Tuning a Nanobody Against an Hpt Domain

A histidine, the amino acid for which histidine phosphotransfer (Hpt) domains are named, lay at the edge of a largely helical site on an Hpt domain-containing protein from Succinimonas. The binder was a 121-residue nanobody. All structures and binding effects here came from model predictions, and experiments might show something different.

Target sequence: MIIDMSILRAMVRDVGIEMFPGIRDVYVQEATETIERIQKALSSGDYQTLARDIHTQKSVLGTYGAAAALEQALSLDRKCKAGVAIGEMEAEIRQFIGTLLETRDAVSGLTAEDLKEF

Starting nanobody: DVQLQESGGGSVQAGGSLTLSCTASGLDYDFDLMGWYRQAPGKERELIATINLLGAIVYKDSVQGRFIITRDNTGDNTKSTVTLQMNRLKPEDTAVYYCNTLGSIPVPGTWGQGTRVTVSS

Here is the predicted structure of the unmutated complex.
Amino acid sequence: MIIDMSILRAMVRDVGIEMFPGIRDVYVQEATETIERIQKALSSGDYQTLARDIHTQKSVLGTYGAAAALEQALSLDRKCKAGVAIGEMEAEIRQFIGTLLETRDAVSGLTAEDLKEF
Amino acid sequence: DVQLQESGGGSVQAGGSLTLSCTASGLDYDFDLMGWYRQAPGKERELIATINLLGAIVYKDSVQGRFIITRDNTGDNTKSTVTLQMNRLKPEDTAVYYCNTLGSIPVPGTWGQGTRVTVSS
Repeated sequence: MIIDMSILRAMVRDVGIEMFPGIRDVYVQEATETIERIQKALSSGDYQTLARDIHTQKSVLGTYGAAAALEQALSLDRKCKAGVAIGEMEAEIRQFIGTLLETRDAVSGLTAEDLKEF
Repeated sequence: DVQLQESGGGSVQAGGSLTLSCTASGLDYDFDLMGWYRQAPGKERELIATINLLGAIVYKDSVQGRFIITRDNTGDNTKSTVTLQMNRLKPEDTAVYYCNTLGSIPVPGTWGQGTRVTVSS
């Protein structure tokens, strides 16, 4: 499940239909930048940047109901805190990047008609 | 549980300024989105400004250009401070102002007492 729609509907109701598009657009831009940072941290072995960005994504993904990406972020965050080496996590991190891209695209693709049905 | 404390409200004349402050404590993790809401008499609570962990800001059109939200992103994230500088206040800004977080939905946010702002003509 890329997006849990019950969580997303509750978030849209809480922020309101007027403010949600601006908040959505900020998320889309920052998700793109975060994915790029994670890719660079993975290739350069920058463990601290990688661990920090994975940890931060938990709250962001929870806000949008991004269930699949959140599950992956929780798993990776536990491994980072336990000191697991980057090489042991590389396949899981690359899967996470793919799920983050799918999540970003799903949120970006919400239409005015989708928002009206909220 | 997250505890929210708003302060800085008061009475001012139209055209005046006020600065509101919010301290969030009891945090188990970083909150991404924090914001200011207001509730005018007889109306529903409405979100008027947000700021996320990276400092990106969204304002409701009715306050854009008059209100400035800031967030202290320094130090330990078990406490967070968010500020709302309100300039060129109008009588329609009269409301109780609340801050809150948008965390995971399974951990619902807790509302504070709010801080009252009264703007006289």

Residues were numbered sequentially along each chain, without an antibody numbering scheme. Every mutation was made in the nanobody, and each variant was compared with the parent sequence, the best design up to that point.

At the start, the nanobody's CDR1 lay against target S59 and V60. In CDR2, N52 hydrogen-bonded to target E30, and V58 rested on target M19, G22 and I23. From the framework, L47 covered target V15 and M19, and K60 formed a salt bridge with target E18. CDR3 reached target I7 through I105.

The mutation V58->T, in CDR2, weakened the modelled interaction. Threonine still met target M19 and G22 but lost I23. It has nearly the shape of valine, with a hydroxyl replacing a methyl group, so this greasy patch probably offered the polar group no compensation for burial.

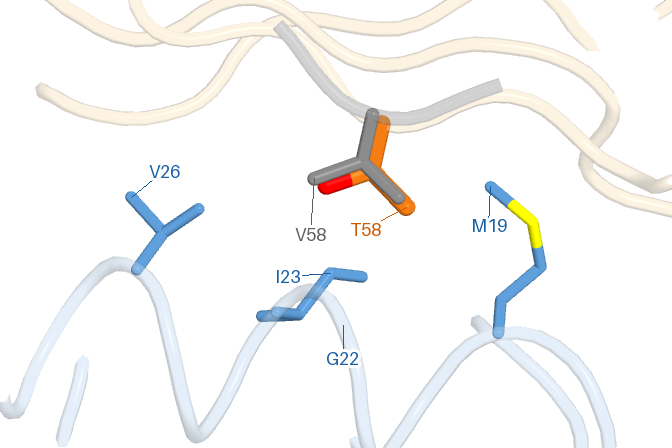
V58->T near target M19, G22, I23 and V26, with the old side chain in gray, the new one in orange and target residues in blue. Throughout, dashed lines are the polar contacts of just the one model drawn; some don't hold up in repeat predictions, and the text doesn't count them.

With V58->I in CDR2 and L102->F in CDR3, the modelled interaction was weaker. Isoleucine traded target I23 for V26, and phenylalanine settled against target V15, which leucine had only grazed. Binder S104 and I105 gained contacts too. Either larger side chain may have fitted poorly, but the pair could not be separated.

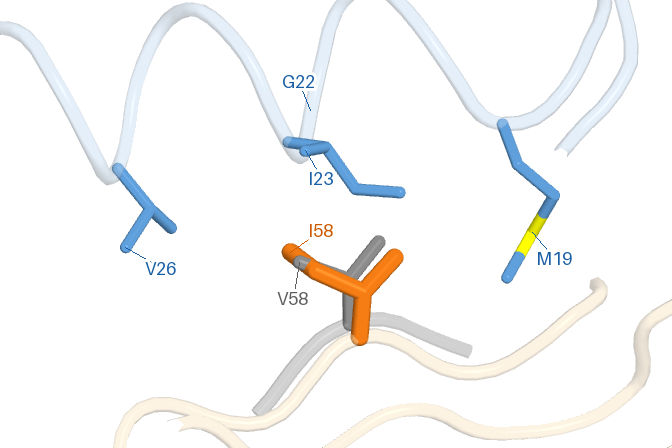
V58->I with target M19, G22, I23 and V26.

P106->F, in CDR3, made the modelled interaction stronger. Proline had made no lasting contact, whereas phenylalanine lay against target G62 and L70. Glycine leaves room on a helix for a flat ring, and leucine offers a nonpolar partner, which plausibly explained the gain. Binder L33 also met target T63, S104 met target G62, and framework Y37 hydrogen-bonded to the backbone of target D14. This variant became the parent sequence.

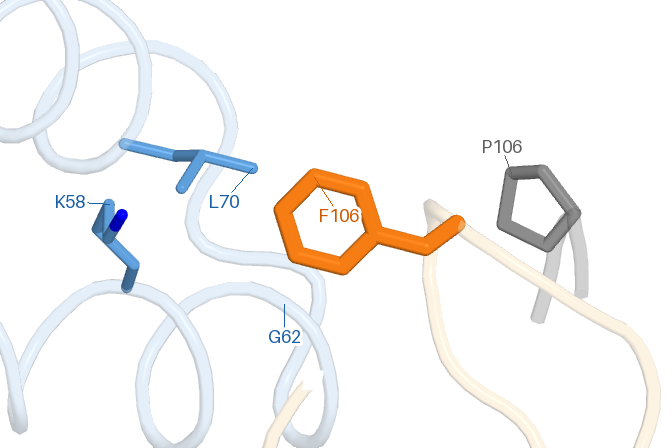
P106->F with target K58, G62 and L70.

The CDR1 pair Y29->F and D30->L left the modelled interaction about the same. Both old residues had only brushed target S59. Phenylalanine now leaned on it, and L30 hydrogen-bonded to it through the backbone, a bond that needs no particular side chain. Neither mutation was kept.

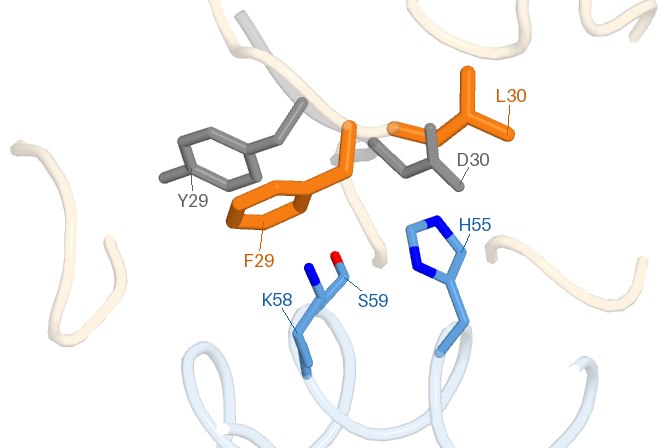
Y29->F and D30->L with target H55, K58 and S59.

When D30->L in CDR1 was combined with L54->F in CDR2, the modelled interaction hardly changed. L30 again made its backbone bond to target S59. The ring at 54 kept leucine's contact with target E30 and extended to T56 and V60, but binder D32 lost its packing against target S59, perhaps offsetting the gain.

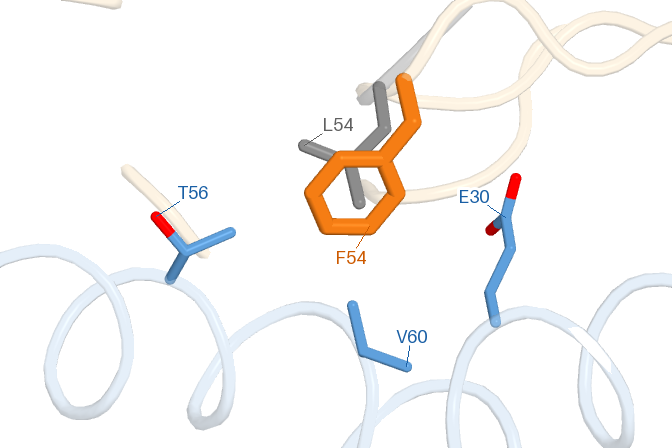
L54->F with target E30, T56 and V60.

Y29->N in CDR1 and L53->I in CDR2 together had little effect on the modelled interaction. The short asparagine gave up tyrosine's faint contact with target S59, while isoleucine sat more firmly on target T56 than leucine had. Both differences may have been too small to matter.

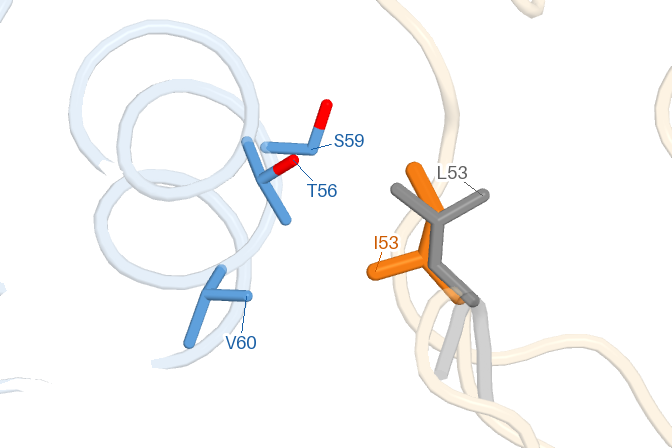
L53->I with target T56, S59 and V60.

After G103->V in CDR3, the modelled interaction held steady. Glycine had skimmed target T63, and valine only skimmed T63 and S59. Elsewhere, binder D30, Y37 and D61 made hydrogen bonds to target H55, D14 and E18, respectively, while the L33, S104 and Y37 contacts that had arrived with F106 were lost.

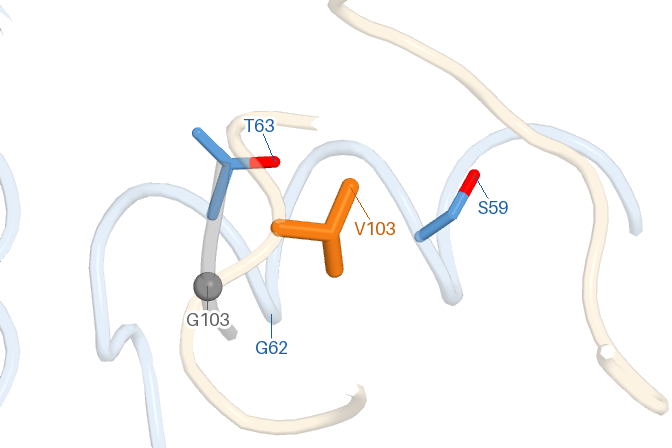
G103->V with target S59, G62 and T63.

F106->Y, in CDR3, gave a modelled interaction of similar strength. Tyrosine stayed on target L70 but no longer lay against G62. The shared aromatic ring seemed to be the useful part, with the hydroxyl adding no evident benefit.

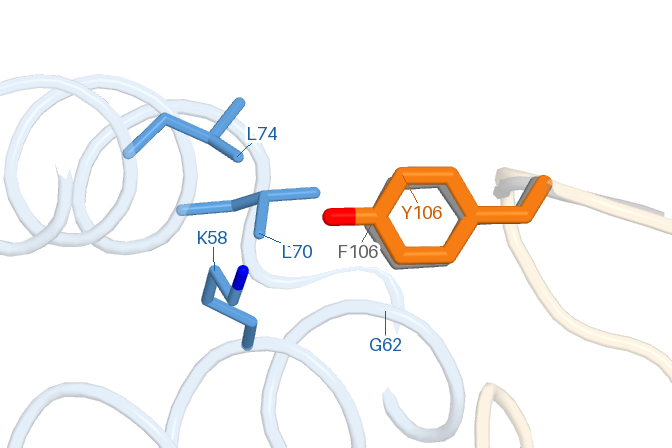
F106->Y with target K58, G62, L70 and L74.

T50->K, in CDR2, weakened the modelled interaction sharply. Threonine had sat lightly against target I23, while lysine only grazed V15 and found no acidic partner. Binder D32, L33 and V58 lost packing against target S59, T63 and M19, respectively. A long, charged side chain in these nonpolar surroundings probably disturbed its neighbours.

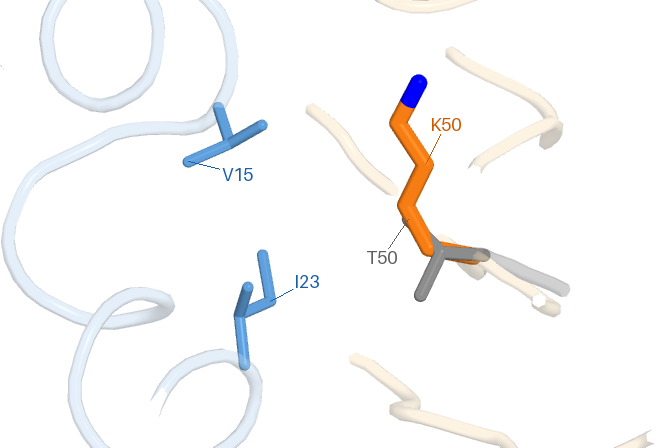
T50->K with target V15 and I23.

The modelled interaction was essentially unchanged by G103->Q in CDR3. Like valine, glutamine added only a light touch on target S59 to glycine's on T63, and the same surrounding contacts came and went. This position apparently tolerated polar and nonpolar side chains without making use of either.

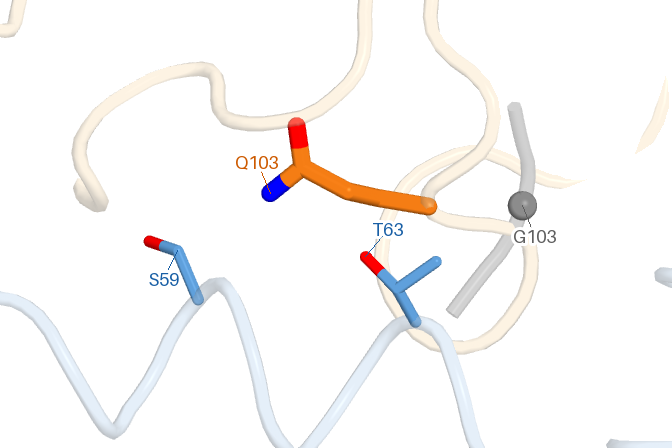
G103->Q with target S59 and T63.

L53->M, in CDR2, made no appreciable difference to the modelled interaction. Methionine, flexible but similarly nonpolar, brushed target T56 and S59 just as leucine had, although binder D32 lost its packing against that serine.

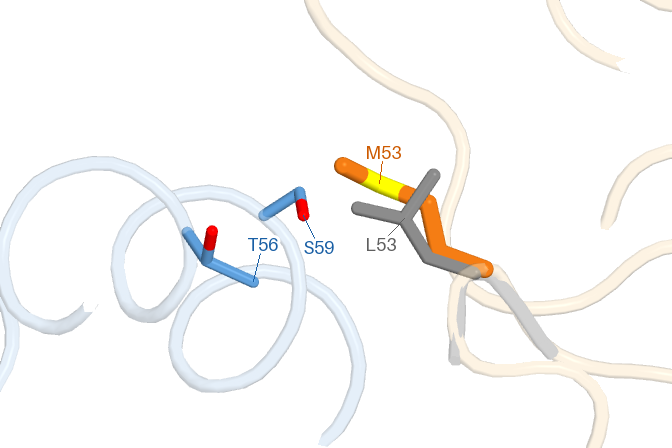
L53->M with target T56 and S59.

Combining D32->R in CDR1 with V58->I in CDR2 made the modelled interaction much weaker. Aspartate had nestled against target S59 and V60. Arginine lost both and came near the positive charge of target R37, and the nanobody shifted on the target. Isoleucine kept valine's contacts and added target V26. Repulsion and bulk at 32 were the likelier causes, although V58->I was never tested alone.

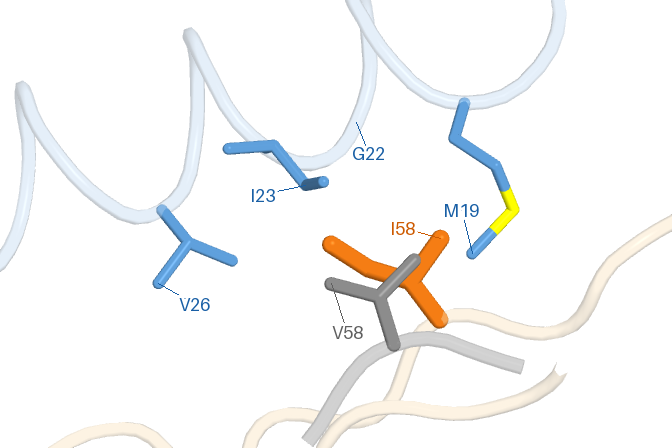
V58->I with target M19, G22, I23 and V26.

A weaker modelled interaction followed L33->R in CDR1. Leucine had rested on target T63, but arginine left it and made only glancing contact with I23 and V26, nonpolar residues poorly suited to a charge. Binder I105 also lost a backbone hydrogen bond with target G62.

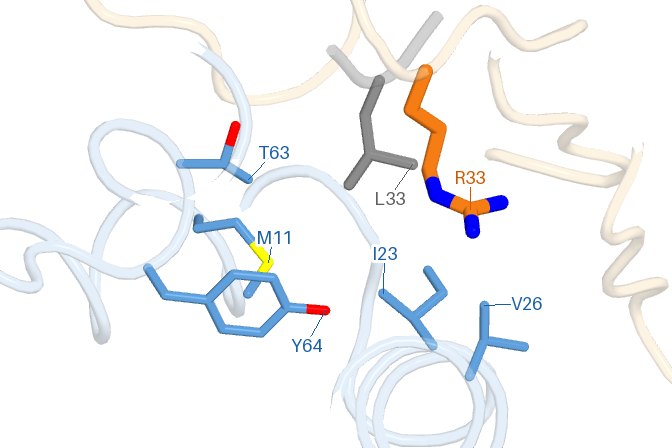
L33->R with target M11, I23, V26, T63 and Y64.

With L53->G in CDR2, the modelled interaction became weaker. Leucine's light contacts with target T56 and S59 vanished, and binder L33, Y37 and S104 lost contacts, although F106 gained target K58. Those same losses had been tolerated in the variants at 103, so the contacts explained little. Glycine may have loosened a loop that leucine, isoleucine or methionine could support.

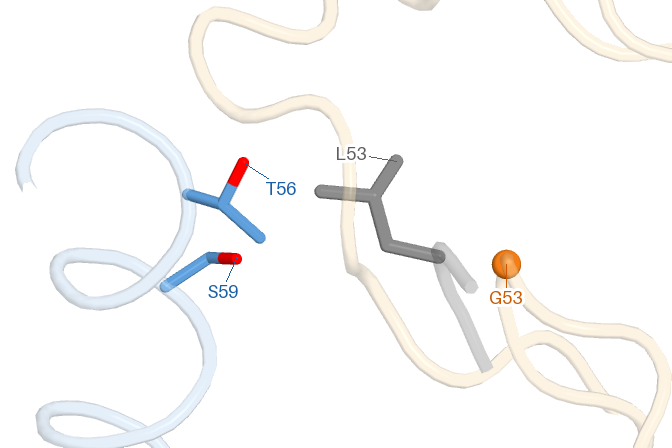
L53->G with target T56 and S59.

L33->Y in CDR1, together with N52->T in CDR2, strengthened the modelled interaction. Where leucine had rested on target T63, tyrosine spanned I23, V60, T63 and Y64 and hydrogen-bonded to Y64. Threonine preserved asparagine's hydrogen bond to target E30 and packed against it as well. Binder D32 gained a backbone bond to target S59, though it now lay near the like-charged E30. An aromatic ring with a polar tip appeared well suited to this mostly nonpolar hollow, but neither mutation could be credited alone. Both joined F106 in the parent sequence.

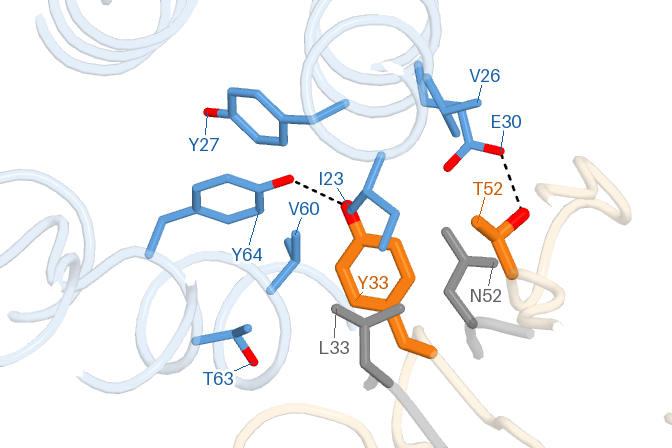
L33->Y and N52->T with target I23, V26, Y27, E30, V60, T63 and Y64.

Against this parent sequence, Y29->Q in CDR1 and Y59->V in CDR2 left the modelled interaction much as it was. Glutamine gave up tyrosine's packing against target H55 and S59, and binder D32 lost its backbone bond, so these contacts seemed dispensable. Valine at 59 grazed target M19, as tyrosine had.

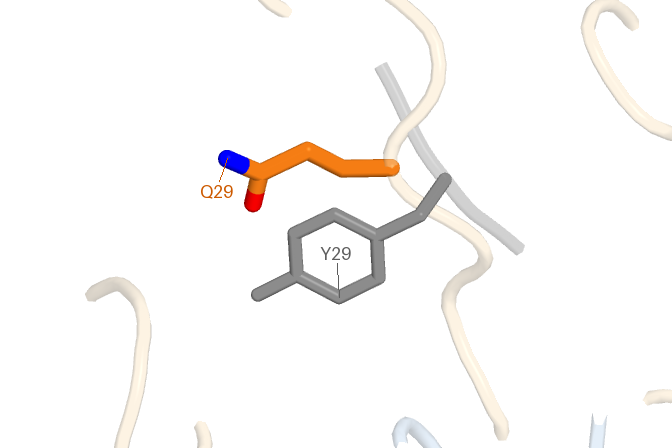
Y29->Q, with the old binder laid onto the new pose and no target residue close enough to be drawn.

D30->N in CDR1 with L54->K in CDR2 brought no clear change in the modelled interaction. Asparagine dropped aspartate's faint contacts with target H55, T56 and S59. Lysine lay along target E30, as leucine had, but also approached R37, so attraction and repulsion may have roughly cancelled.

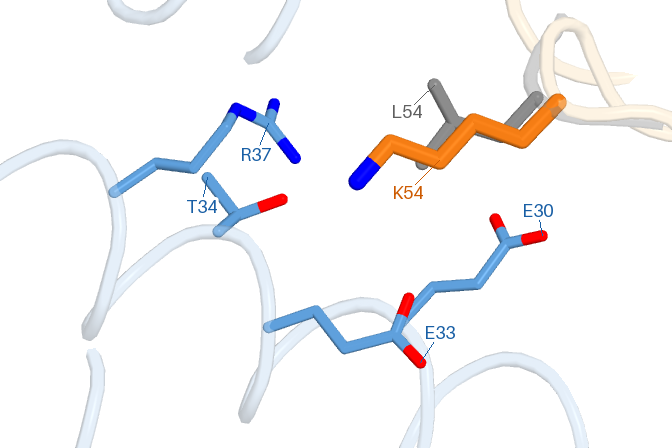
L54->K with target E30, E33, T34 and R37.

The modelled interaction stayed level after A56->G in CDR2. Removing the methyl group cost the contact with target V26, while the glycine backbone hydrogen-bonded to target E30, apparently an even exchange.

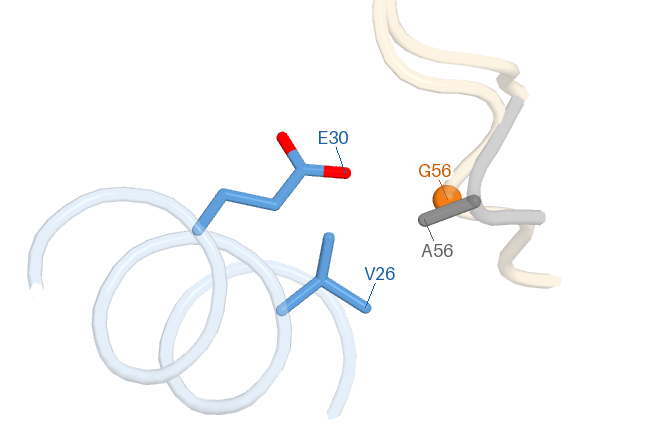
A56->G with target V26 and E30.

D28->E in CDR1 and I105->F in CDR3 produced a modelled interaction comparable to that of the parent sequence. Glutamate lost aspartate's slight contact with target H55. Phenylalanine lay against target I7 and G62, where isoleucine had only brushed A10, but the added packing brought the pair no net advantage.

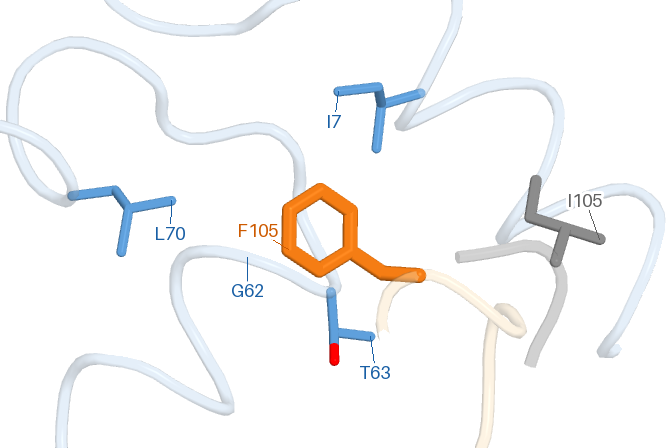
I105->F near target I7, G62, T63 and L70, with the old binder laid onto the new pose.

The best design therefore carried L33->Y, N52->T and P106->F. Its modelled interaction was stronger than that of the starting nanobody, and its interface was predicted with confidence. In this structure F106 lay against target I7 instead of G62 and L70, so the ring's exact seat remained uncertain.

Final nanobody: DVQLQESGGGSVQAGGSLTLSCTASGLDYDFDYMGWYRQAPGKERELIATITLLGAIVYKDSVQGRFIITRDNTGDNTKSTVTLQMNRLKPEDTAVYYCNTLGSIFVPGTWGQGTRVTVSS

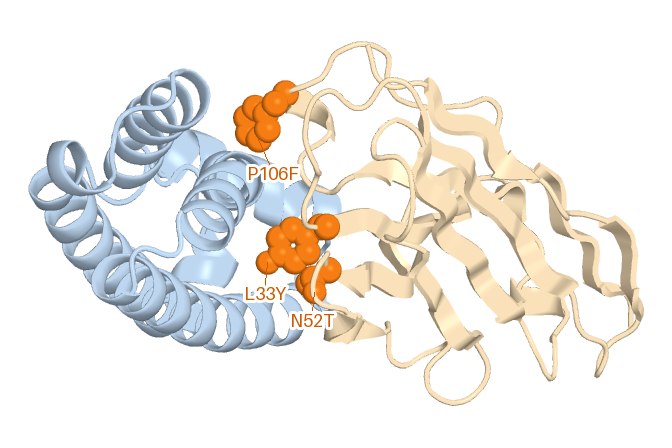
The whole final complex, with the target in pale blue, the binder in pale orange and the side chains that differ from the start as orange spheres.

For this target, the predictions favored an aromatic ring at binder position 106 and, as a pair, tyrosine at 33 against target I23, V60, T63 and Y64 with threonine at 52 bonded to target E30. They favored keeping valine at 58 over target M19, G22 and I23, threonine at 50, and a sizeable nonpolar side chain at 53. Framework L47 and K60 contacted target V15, M19 and E18 in both the starting and final designs, but were never varied. Binder positions 28 to 30, 54, 56, 59, 103 and 105 tolerated the substitutions tried, with no predicted gain. The changes to avoid were long, positively charged side chains at 33, 50 and probably 32, a polar group at 58, glycine at 53, and enlarging 58 and 102 together.